# Side-chain changes in an antibody Fv against a RelE/ParE family toxin

The site posed a problem of mixed chemistry: exposed leucines lay between a basic patch and an acidic one, so a binder had to cover nonpolar surface while accommodating charges of both signs. The target was a type II toxin-antitoxin system RelE/ParE family toxin from Coriobacteriales. Every structure and binding effect described here is a computational prediction, not a measurement.

Target sequence: MDKLYATKKLEEICTDEKKCRRMRPDIAKGIKLRHNALETAYDLDDLTSLDLGGRWHQLHGNRKNQWAGKLTKNYRIIVEPINGSIKVTEIEKTTDKASAIKVISIEDYH

Starting Fv: VH: QVQLVQSGAEVKKPGSSVKVSCKASGYSISDYVLHWVRQAPGQGLEWIGWIVPGYDDTEYNEKFKGKATITADESTNTAYMELSSLRSEDTAVYYCARNQTIIPFHYWGQGTLVTVSS VL: DIQMTQSPSTLSASVGDRVTITCRSSQSLSNFFGSNRLEWYQQKPGKAPKLLIYKTSNLQSGVPARFSGSGSGTEFTLTISSLQPDDFATYYCFQAHNNLATFGQGTKVEVK

Backbone model:
Amino acid sequence: MDKLYATKKLEEICTDEKKCRRMRPDIAKGIKLRHNALETAYDLDDLTSLDLGGRWHQLHGNRKNQWAGKLTKNYRIIVEPINGSIKVTEIEKTTDKASAIKVISIEDYH
Amino acid sequence: QVQLVQSGAEVKKPGSSVKVSCKASGYSISDYVLHWVRQAPGQGLEWIGWIVPGYDDTEYNEKFKGKATITADESTNTAYMELSSLRSEDTAVYYCARNQTIIPFHYWGQGTLVTVSS
Amino acid sequence: DIQMTQSPSTLSASVGDRVTITCRSSQSLSNFFGSNRLEWYQQKPGKAPKLLIYKTSNLQSGVPARFSGSGSGTEFTLTISSLQPDDFATYYCFQAHNNLATFGQGTKVEVK
């Protein structure tokens, strides 16, 4: 599954463990866990079914195309599935040959 | 090279408790969800719960809430499951198991027989 | 909670037979993308279970090609195309939707 990142800083935090531990020691263990699952999952179903510690859930409203995974009690990593040129909605789903996940943000849910 | 080695068989009286260990080698327990599963004699598999070692997140089958407590010690790379208020129907083989990322329960411990008898 | 029901509970068969085991879930196992996640395990007496099929139809590495899985929604099937002596065992289906996991009650395949 292809990985995209909303910012260069997100990419660095997700892909460089030493830099993540230095810059964000508070969430580094959670980042490693969630990102290892993202690296090996074929699709979002693999992620939500097998990365149980992530407690992955779909967001609501205008964010219903986004999913949140647990980093700590309060912090979440937000991702968005990209299905080629076809939008994915909660009432309509379309599967494409290529799936990608975009890391959108790290958010404080407190 | 991943191995899960469990503690030995135990014989317990009703009303007592037991703590089963699961020592991991070939990986850090902090990196993967670890599950506990049981199997009573002549019966099927029952999922007990999982733990994410390192930040003590757990989830339990409703049947085992208040009965089972799953913990981990990162410094010894070992997970534990404690059963309280043992009854004869708790007689079973208890397994620890780990997912590989897309493959659930890829690695299993050898099992620990817990016998509860008066 | 999702309940998983296997049929038959016990099956008597001979080497060379085609064996079919069915697993039904109380709720659809279809995900948002239309795929289904259900696993099949084999267990022999005194041994830990061994994964055969993951994600409904994917054969685990090292598992013989005579094993296959299919199904969708609430109904899933494990098939052994030509039963071998090594295949006398108990088989379990499994699911883990919503952070909770459930096994089927098992199907024992025994020598006729």

Numbering is sequential along each chain. Binder residues are marked heavy or light, and all others belong to the target. Initially, heavy-chain carboxylates faced K29, K32, R55 and K70, light R37 and K55 faced the acidic stretch from D43 to D46, and heavy CDR3 lay against L50. Each step was made on, and compared with, the best design so far, called the template.

## 1. Heavy W50→V/light F32→Y

With heavy W50→V/light F32→Y, the complex was predicted to form far less readily, and the template was kept. Heavy W50, in CDR2, had rested against target L52, G53 and R55, whereas light F32, in CDR1, had only grazed K93. The mutant could not be placed reliably on the target. Losing the broad indole surface was a plausible cause, although neither mutation was isolated.

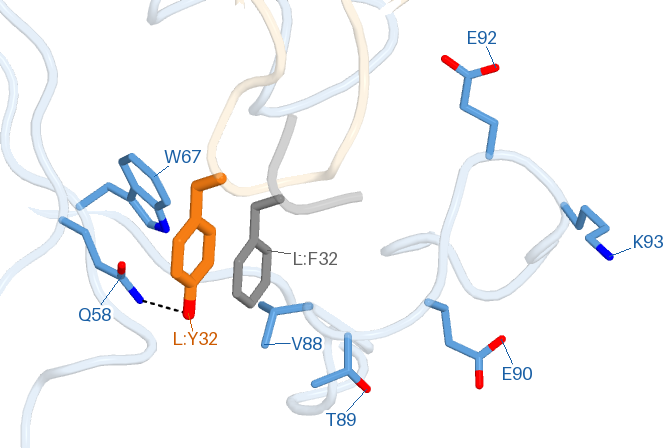
Light F32→Y near target Q58, W67 and K93, with the old side chain gray, the new one orange and target residues blue. Only one of the repeated predictions is pictured each time, with dashes for its possible hydrogen bonds; the discussion ignores those that don't recur across predictions.

## 2. Heavy T58→D/light F33→L

After heavy T58→D/light F33→L, the predicted affinity was about the same, and neither mutation was retained. Heavy D58 preserved the hydrogen bond to target R55, which used the binder's backbone and so needed no particular side chain. Light L33 only brushed L44 and S85, where phenylalanine had packed against L44 and P81. New contacts from heavy Y55 to G30 and the K70 and L71 backbone may have compensated.

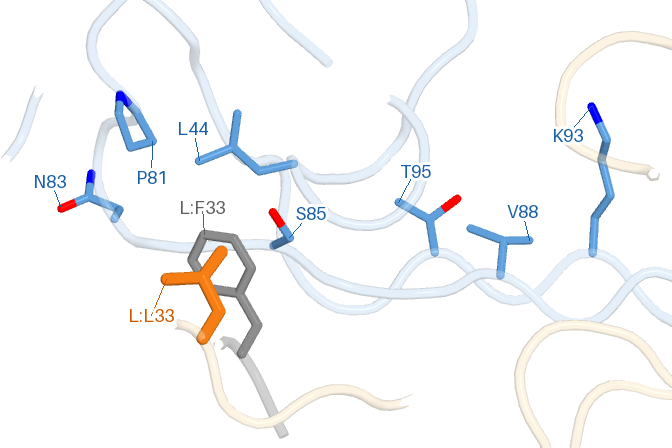
Light F33→L beside target L44, P81 and S85.

## 3. Heavy D57→Q/light F33→M

Heavy D57→Q/light F33→M was flagged as probably far looser than the template and was discarded. No credible binding geometry emerged. Heavy D57 had formed salt bridges with target R55 and K70, which neutral glutamine cannot reproduce. Because light position 33 had just tolerated leucine, the lost charge was the likelier cause, though methionine could not be excluded.

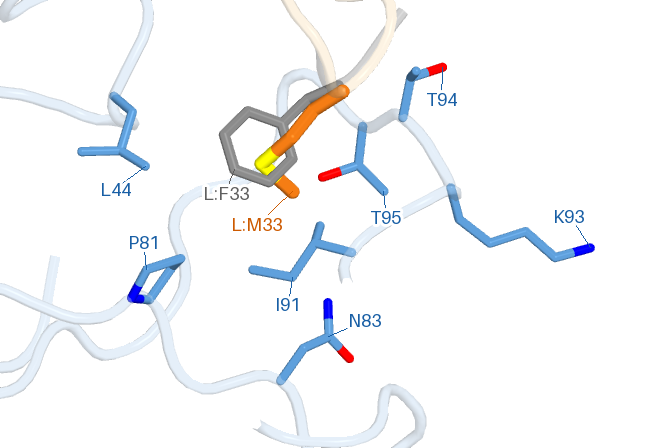
Light F33→M near target L44, P81 and N83.

## 4. Heavy W50→K/light F32→G

With heavy W50→K/light F32→G engineered in, the target was predicted to find the Fv a much looser partner, and the template stood. Again, no dependable model of the complex was obtained. Lysine would bring a positive charge toward target R55 while removing the ring that covered L52 and G53. Glycine may also have loosened light CDR1, where the phenylalanine had made little direct contact.

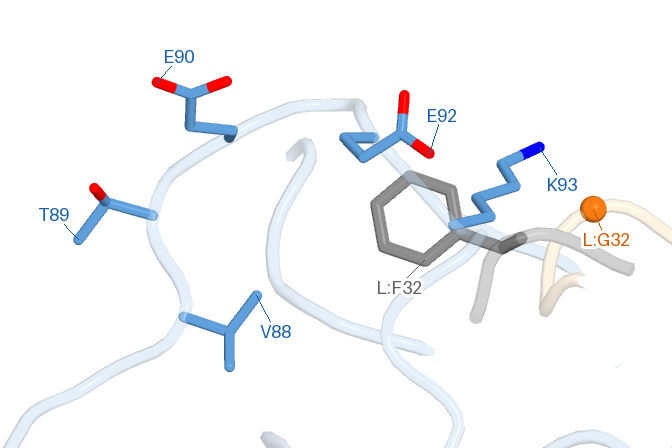
Light F32→G near target V88, E90 and K93.

## 5. Heavy W50→F/light S35→N

When heavy W50→F/light S35→N was introduced, the computed verdict for binding was essentially no change, so the pair was not adopted. Heavy F50 still covered target L52 but lost G53 and R55. Light N35 packed against D45 and hydrogen-bonded to it, where serine had scarcely reached. Heavy Y55 also exchanged its R34 hydrogen bond for bonds to the G30 and L71 backbone. A smaller aromatic ring seemed adequate, at least alongside the asparagine.

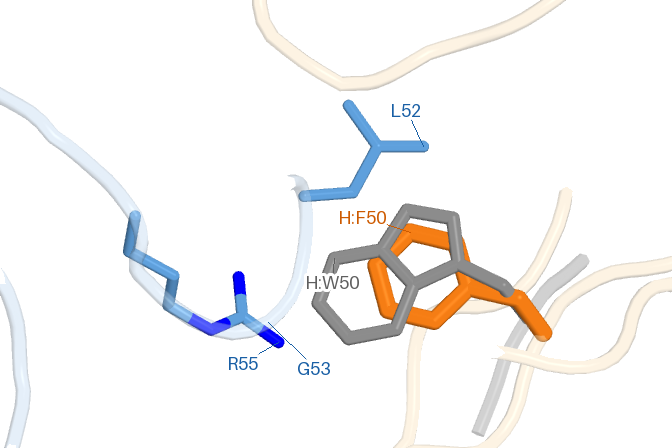
Heavy W50→F beside target L52, G53 and R55.

## 6. Heavy I102→L

After heavy I102→L, the binder showed a large gain in predicted affinity and became the new template. At this CDR3 position, isoleucine had contacted target Y42, D46 and L50. Leucine kept L50 and settled against A37, T40, A41 and D51. Moving the branch one carbon farther from the backbone probably suited the space beside these small helix residues. Heavy Y55 gained packing against G30, L71 and T72, while light K55 gave up its salt bridge to D43.

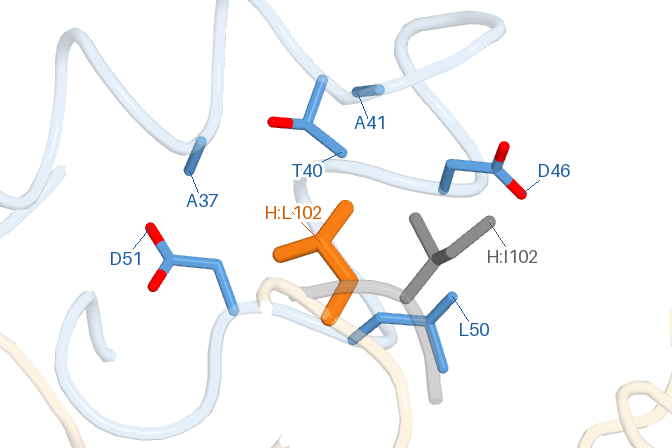
Heavy I102→L among target A37, T40, A41 and L50, with the old binder superposed on the new pose.

## 7. Heavy S30→T/light F33→Y

With heavy S30→T/light F33→Y, the complex was predicted to form more readily, and both mutations were carried forward. In CDR1, heavy S30 had only skimmed target L33, whereas threonine, with its extra methyl, packed against K29. Light Y33 kept L44 and D45 and exchanged W67 for K97. The backbone of light residues 32 to 34 now hydrogen-bonded to D45, replacing a bond from light N31. Cradling this carboxylate may have helped, but the mutations' contributions could not be separated.

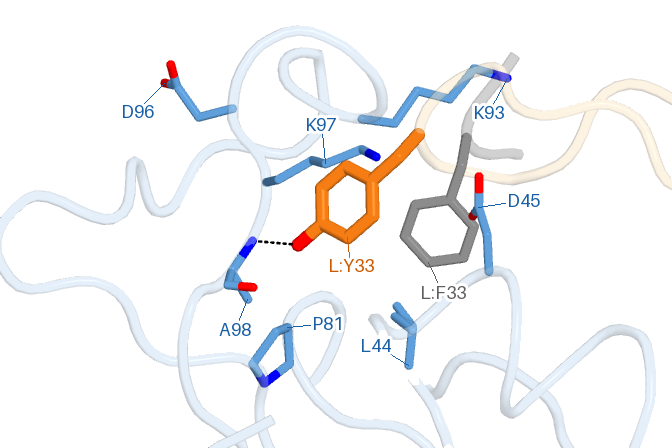
Light F33→Y beside target L44, D45 and K97.

## 8. Heavy L102→M/light F32→E

After heavy L102→M/light F32→E, the predicted affinity was far lower, and the pair was rejected. Methionine contacted target D46 and L50 but abandoned A37, T40, A41 and D51. Light E32 hydrogen-bonded to Q58, losing the phenylalanine's packing on Q58 and W67 and the backbone bond to D45. Either a poorer fit by the unbranched chain or an added negative charge near D45 could have been responsible.

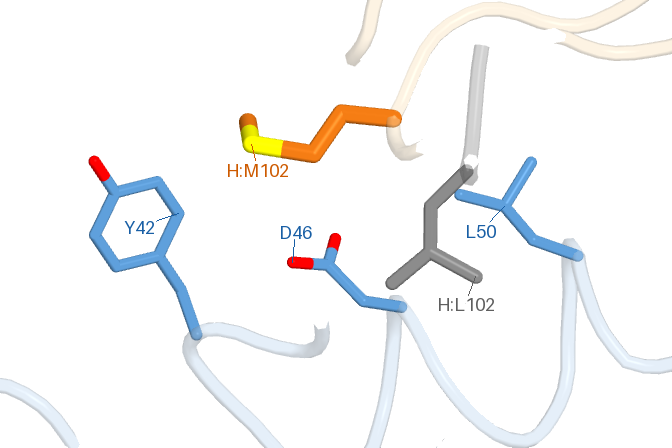
Heavy L102→M near target Y42, D46 and L50, with the old binder superposed on the new pose.

## 9. Heavy P104→L

Heavy P104→L was flagged as probably much looser than the template and was dropped. This CDR3 proline had no persistent target contact in that template, and leucine only grazed S49, L50 and L52. The losses lay elsewhere: heavy T30, D31 and Y55 no longer packed against K29, K32 and T72, respectively. Local contacts did not explain the result, though the binder may have shifted as a whole.

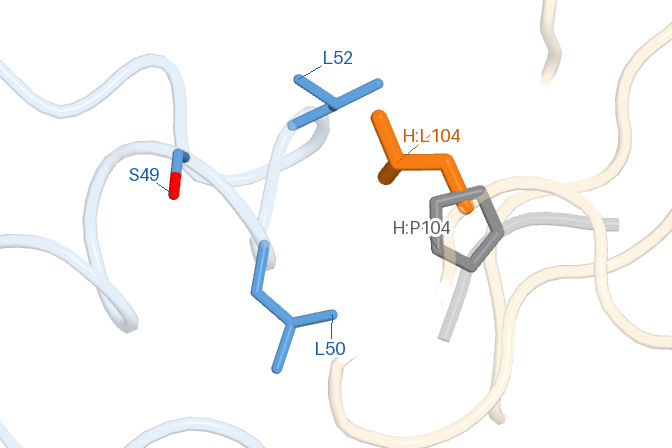
Heavy P104→L near target S49, L50 and L52.

## 10. Heavy Y55→L/heavy I103→M

With heavy Y55→L/heavy I103→M built in, the target was expected to find the Fv an essentially unchanged partner, and the template was kept. The tyrosine had packed against target G30, L33, K70, L71 and T72 and hydrogen-bonded to R34 and the G53 backbone. Leucine retained only L33, and heavy position 103 made no lasting contact in either form. The contacts did not account for this tolerance, a reminder that a well-connected residue need not be indispensable.

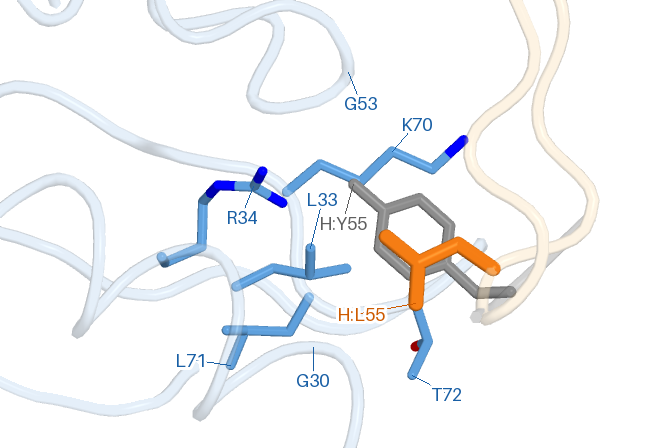
Heavy Y55→L among target G30, L33, R34 and K70.

## 11. Heavy D31→E/light Y33→G

When heavy D31→E/light Y33→G was introduced, the computed verdict was severe impairment, and neither mutation was kept. Despite its identical charge, the longer heavy E31 lost the aspartate's packing and salt bridge with target K32. Light G33 retained only a faint contact with L44, losing K97 and both the packing and backbone bond to D45. Both flanks of the interface had lost contacts, so either mutation could have been at fault.

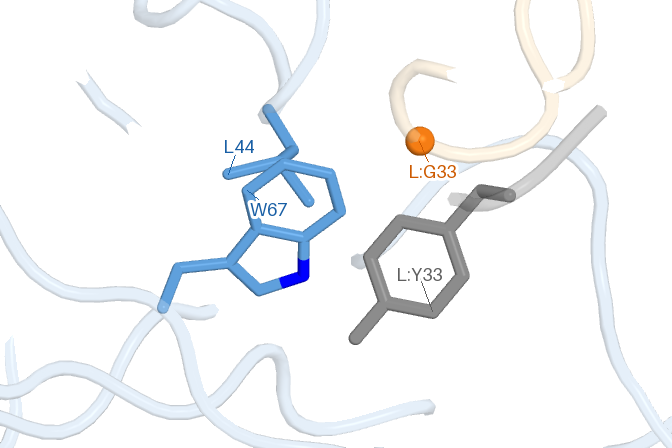
Light Y33→G near target L44 and W67, with the old binder superposed on the new pose.

## 12. Heavy G54→A/light N31→G

After heavy G54→A/light N31→G, the binder showed a gain in predicted affinity and replaced the template. In CDR2, heavy A54 packed against target K29, which glycine had hardly reached. Light G31 largely surrendered the asparagine's contact with D45, while light R37 gained a hydrogen bond to S49 and heavy V52 packed on G53. The added methyl may have filled a gap, or the glycine may have let light CDR1 settle; neither was tested alone.

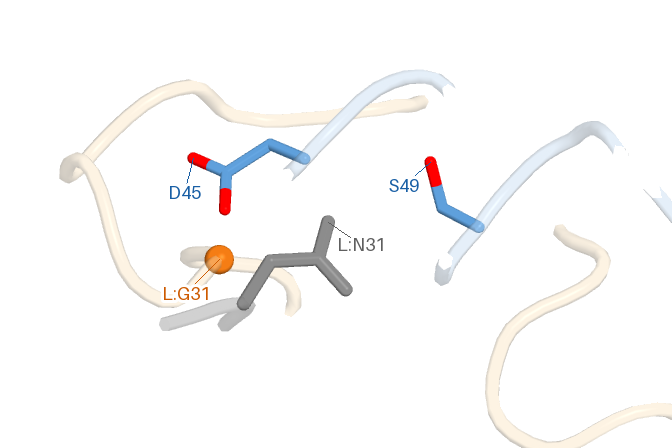
Light N31→G near target D45 and S49.

## 13. Heavy T101→P

With heavy T101→P, the complex was predicted to form about as readily, and threonine was retained. Proline kept the contact with target N36 but lost T40, while neighboring heavy L102 gained D46. The threonine hydroxyl therefore appeared dispensable, and CDR3 seemed able to accept a constrained backbone here.

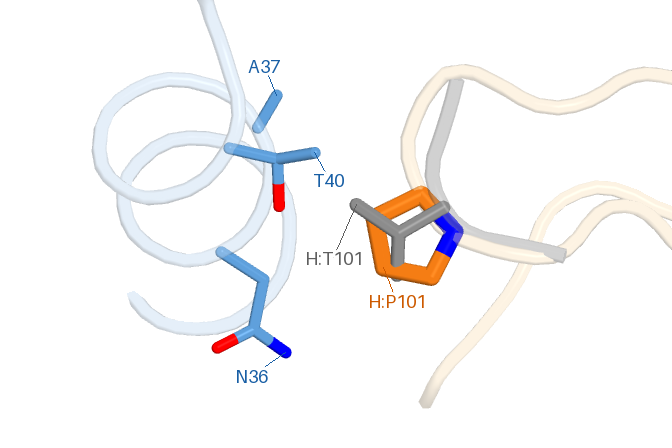
Heavy T101→P beside target N36, A37 and T40.

## 14. Heavy P104→L/light F32→I

After heavy P104→L/light F32→I, the predicted affinity was about the same, and the template stood. Heavy P104 had by now come to rest on target L50, and leucine contacted L52 instead. Light I32 reproduced the phenylalanine's packing on W67 and backbone bond to D45, suggesting that an aliphatic group sufficed. The contrast with step 9 implied that the cost of heavy P104→L depended on the template or the accompanying mutation.

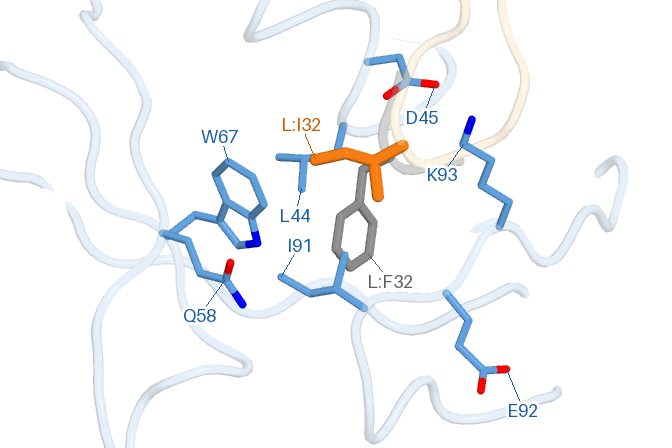
Light F32→I near target D45, Q58 and W67.

## 15. Light K55→H

Light K55→H was flagged as probably indistinguishable from the template and was not adopted. The CDR2 lysine's salt bridge with target D46 gave way to histidine packing against L50, and heavy L102 gained contact with D46. The new packing may have offset the lost charge, particularly as light R37 offered D46 another cationic partner.

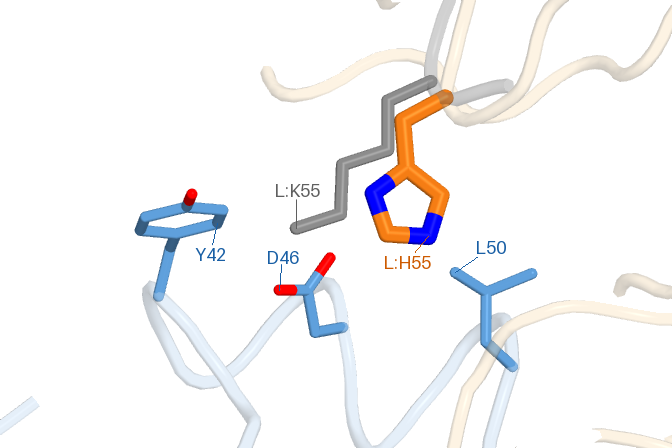
Light K55→H near target Y42, D46 and L50.

## 16. Heavy W50→E

With heavy W50→E engineered in, the target was predicted to find the Fv a looser partner, and tryptophan was kept. Glutamate formed a salt bridge with target R55 but no longer covered L52 or G53, and heavy D31 lost its salt bridge to K32. With heavy D57 and E59 already serving R55, another carboxylate was probably worth less than the ring. This agreed with the earlier tolerance of phenylalanine and the losses accompanying valine and lysine.

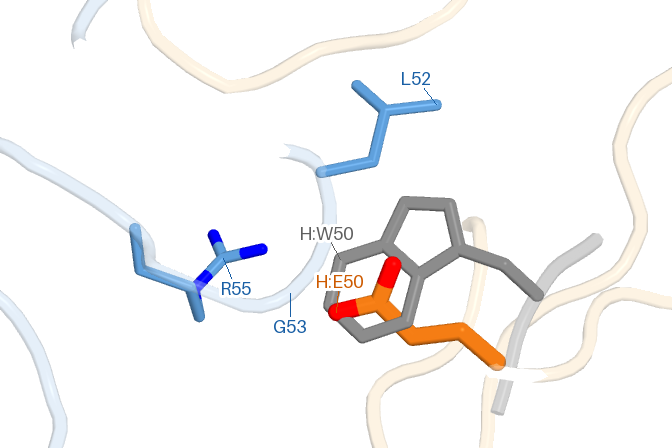
Heavy W50→E beside target L52, G53 and R55.

## 17. Light Y33→R

When light Y33→R was introduced, the computed verdict was no appreciable change, and tyrosine remained. Arginine lost target L44 and P81 but kept the packing and backbone bond to D45. It also lay against K97 and A98 and hydrogen-bonded to N83 and the D96 backbone. These polar contacts apparently balanced the lost ring.

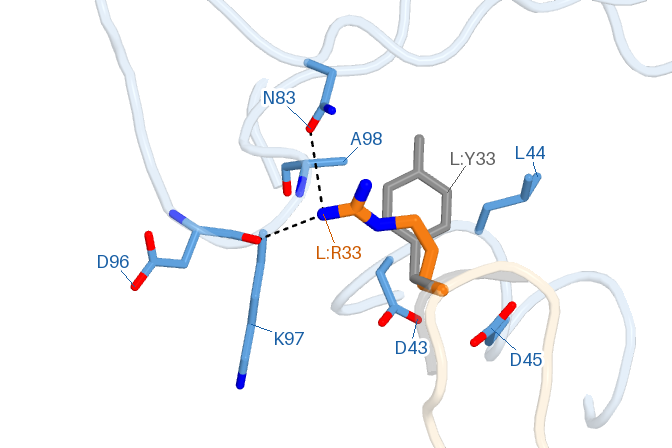
Light Y33→R near target D45, N83, D96 and K97.

## The best design and what the target wants

The best design was that of step 12, carrying heavy S30→T/G54→A/I102→L and light N31→G/F33→Y. It was predicted to bind far better than the starting Fv, with a confidently modelled interface.

Final Fv: VH: QVQLVQSGAEVKKPGSSVKVSCKASGYSITDYVLHWVRQAPGQGLEWIGWIVPAYDDTEYNEKFKGKATITADESTNTAYMELSSLRSEDTAVYYCARNQTLIPFHYWGQGTLVTVSS VL: DIQMTQSPSTLSASVGDRVTITCRSSQSLSGFYGSNRLEWYQQKPGKAPKLLIYKTSNLQSGVPARFSGSGSGTEFTLTISSLQPDDFATYYCFQAHNNLATFGQGTKVEVK

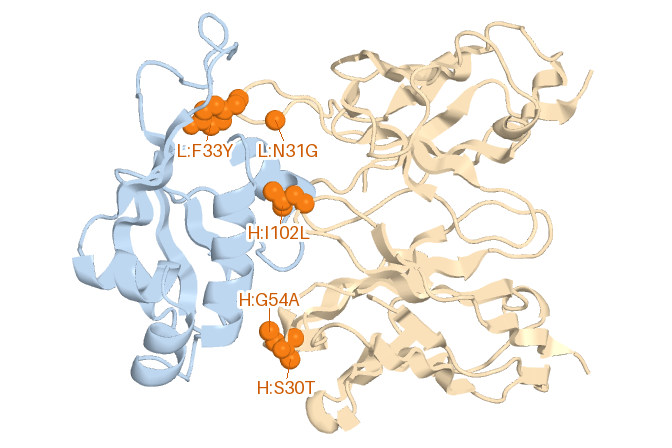
The whole final complex, with the target pale blue, the binder pale orange and side chains that differ from the start shown as orange spheres.

The predictions favored a nonpolar center. Leucine at heavy 102, fitted against target A37, T40, A41 and L50, gave the only gain attributable to a single mutation. Heavy 50 appeared to need an aromatic ring over L52.

On the basic flank, the favored designs kept aspartates at heavy 31 and 57, facing K32 and R55/K70, with methyl-bearing heavy T30 and A54 against K29. On the acidic flank, they held D45 with the light CDR1 backbone and D46 with light R37, and had a hydrophobic residue at light 32 and a sizeable one at light 33. Heavy 55, 58 and 101 and light 55 accepted substitution without predicted benefit.

The predictions argued against trading the heavy 50 ring for a charge, and made replacing heavy P104 a context-dependent risk. On the weaker evidence of paired mutations, they also disfavored valine at heavy 50, methionine at heavy 102, lengthening heavy D31, neutralizing heavy D57, an acid at light 32, and glycine at light 32 or 33.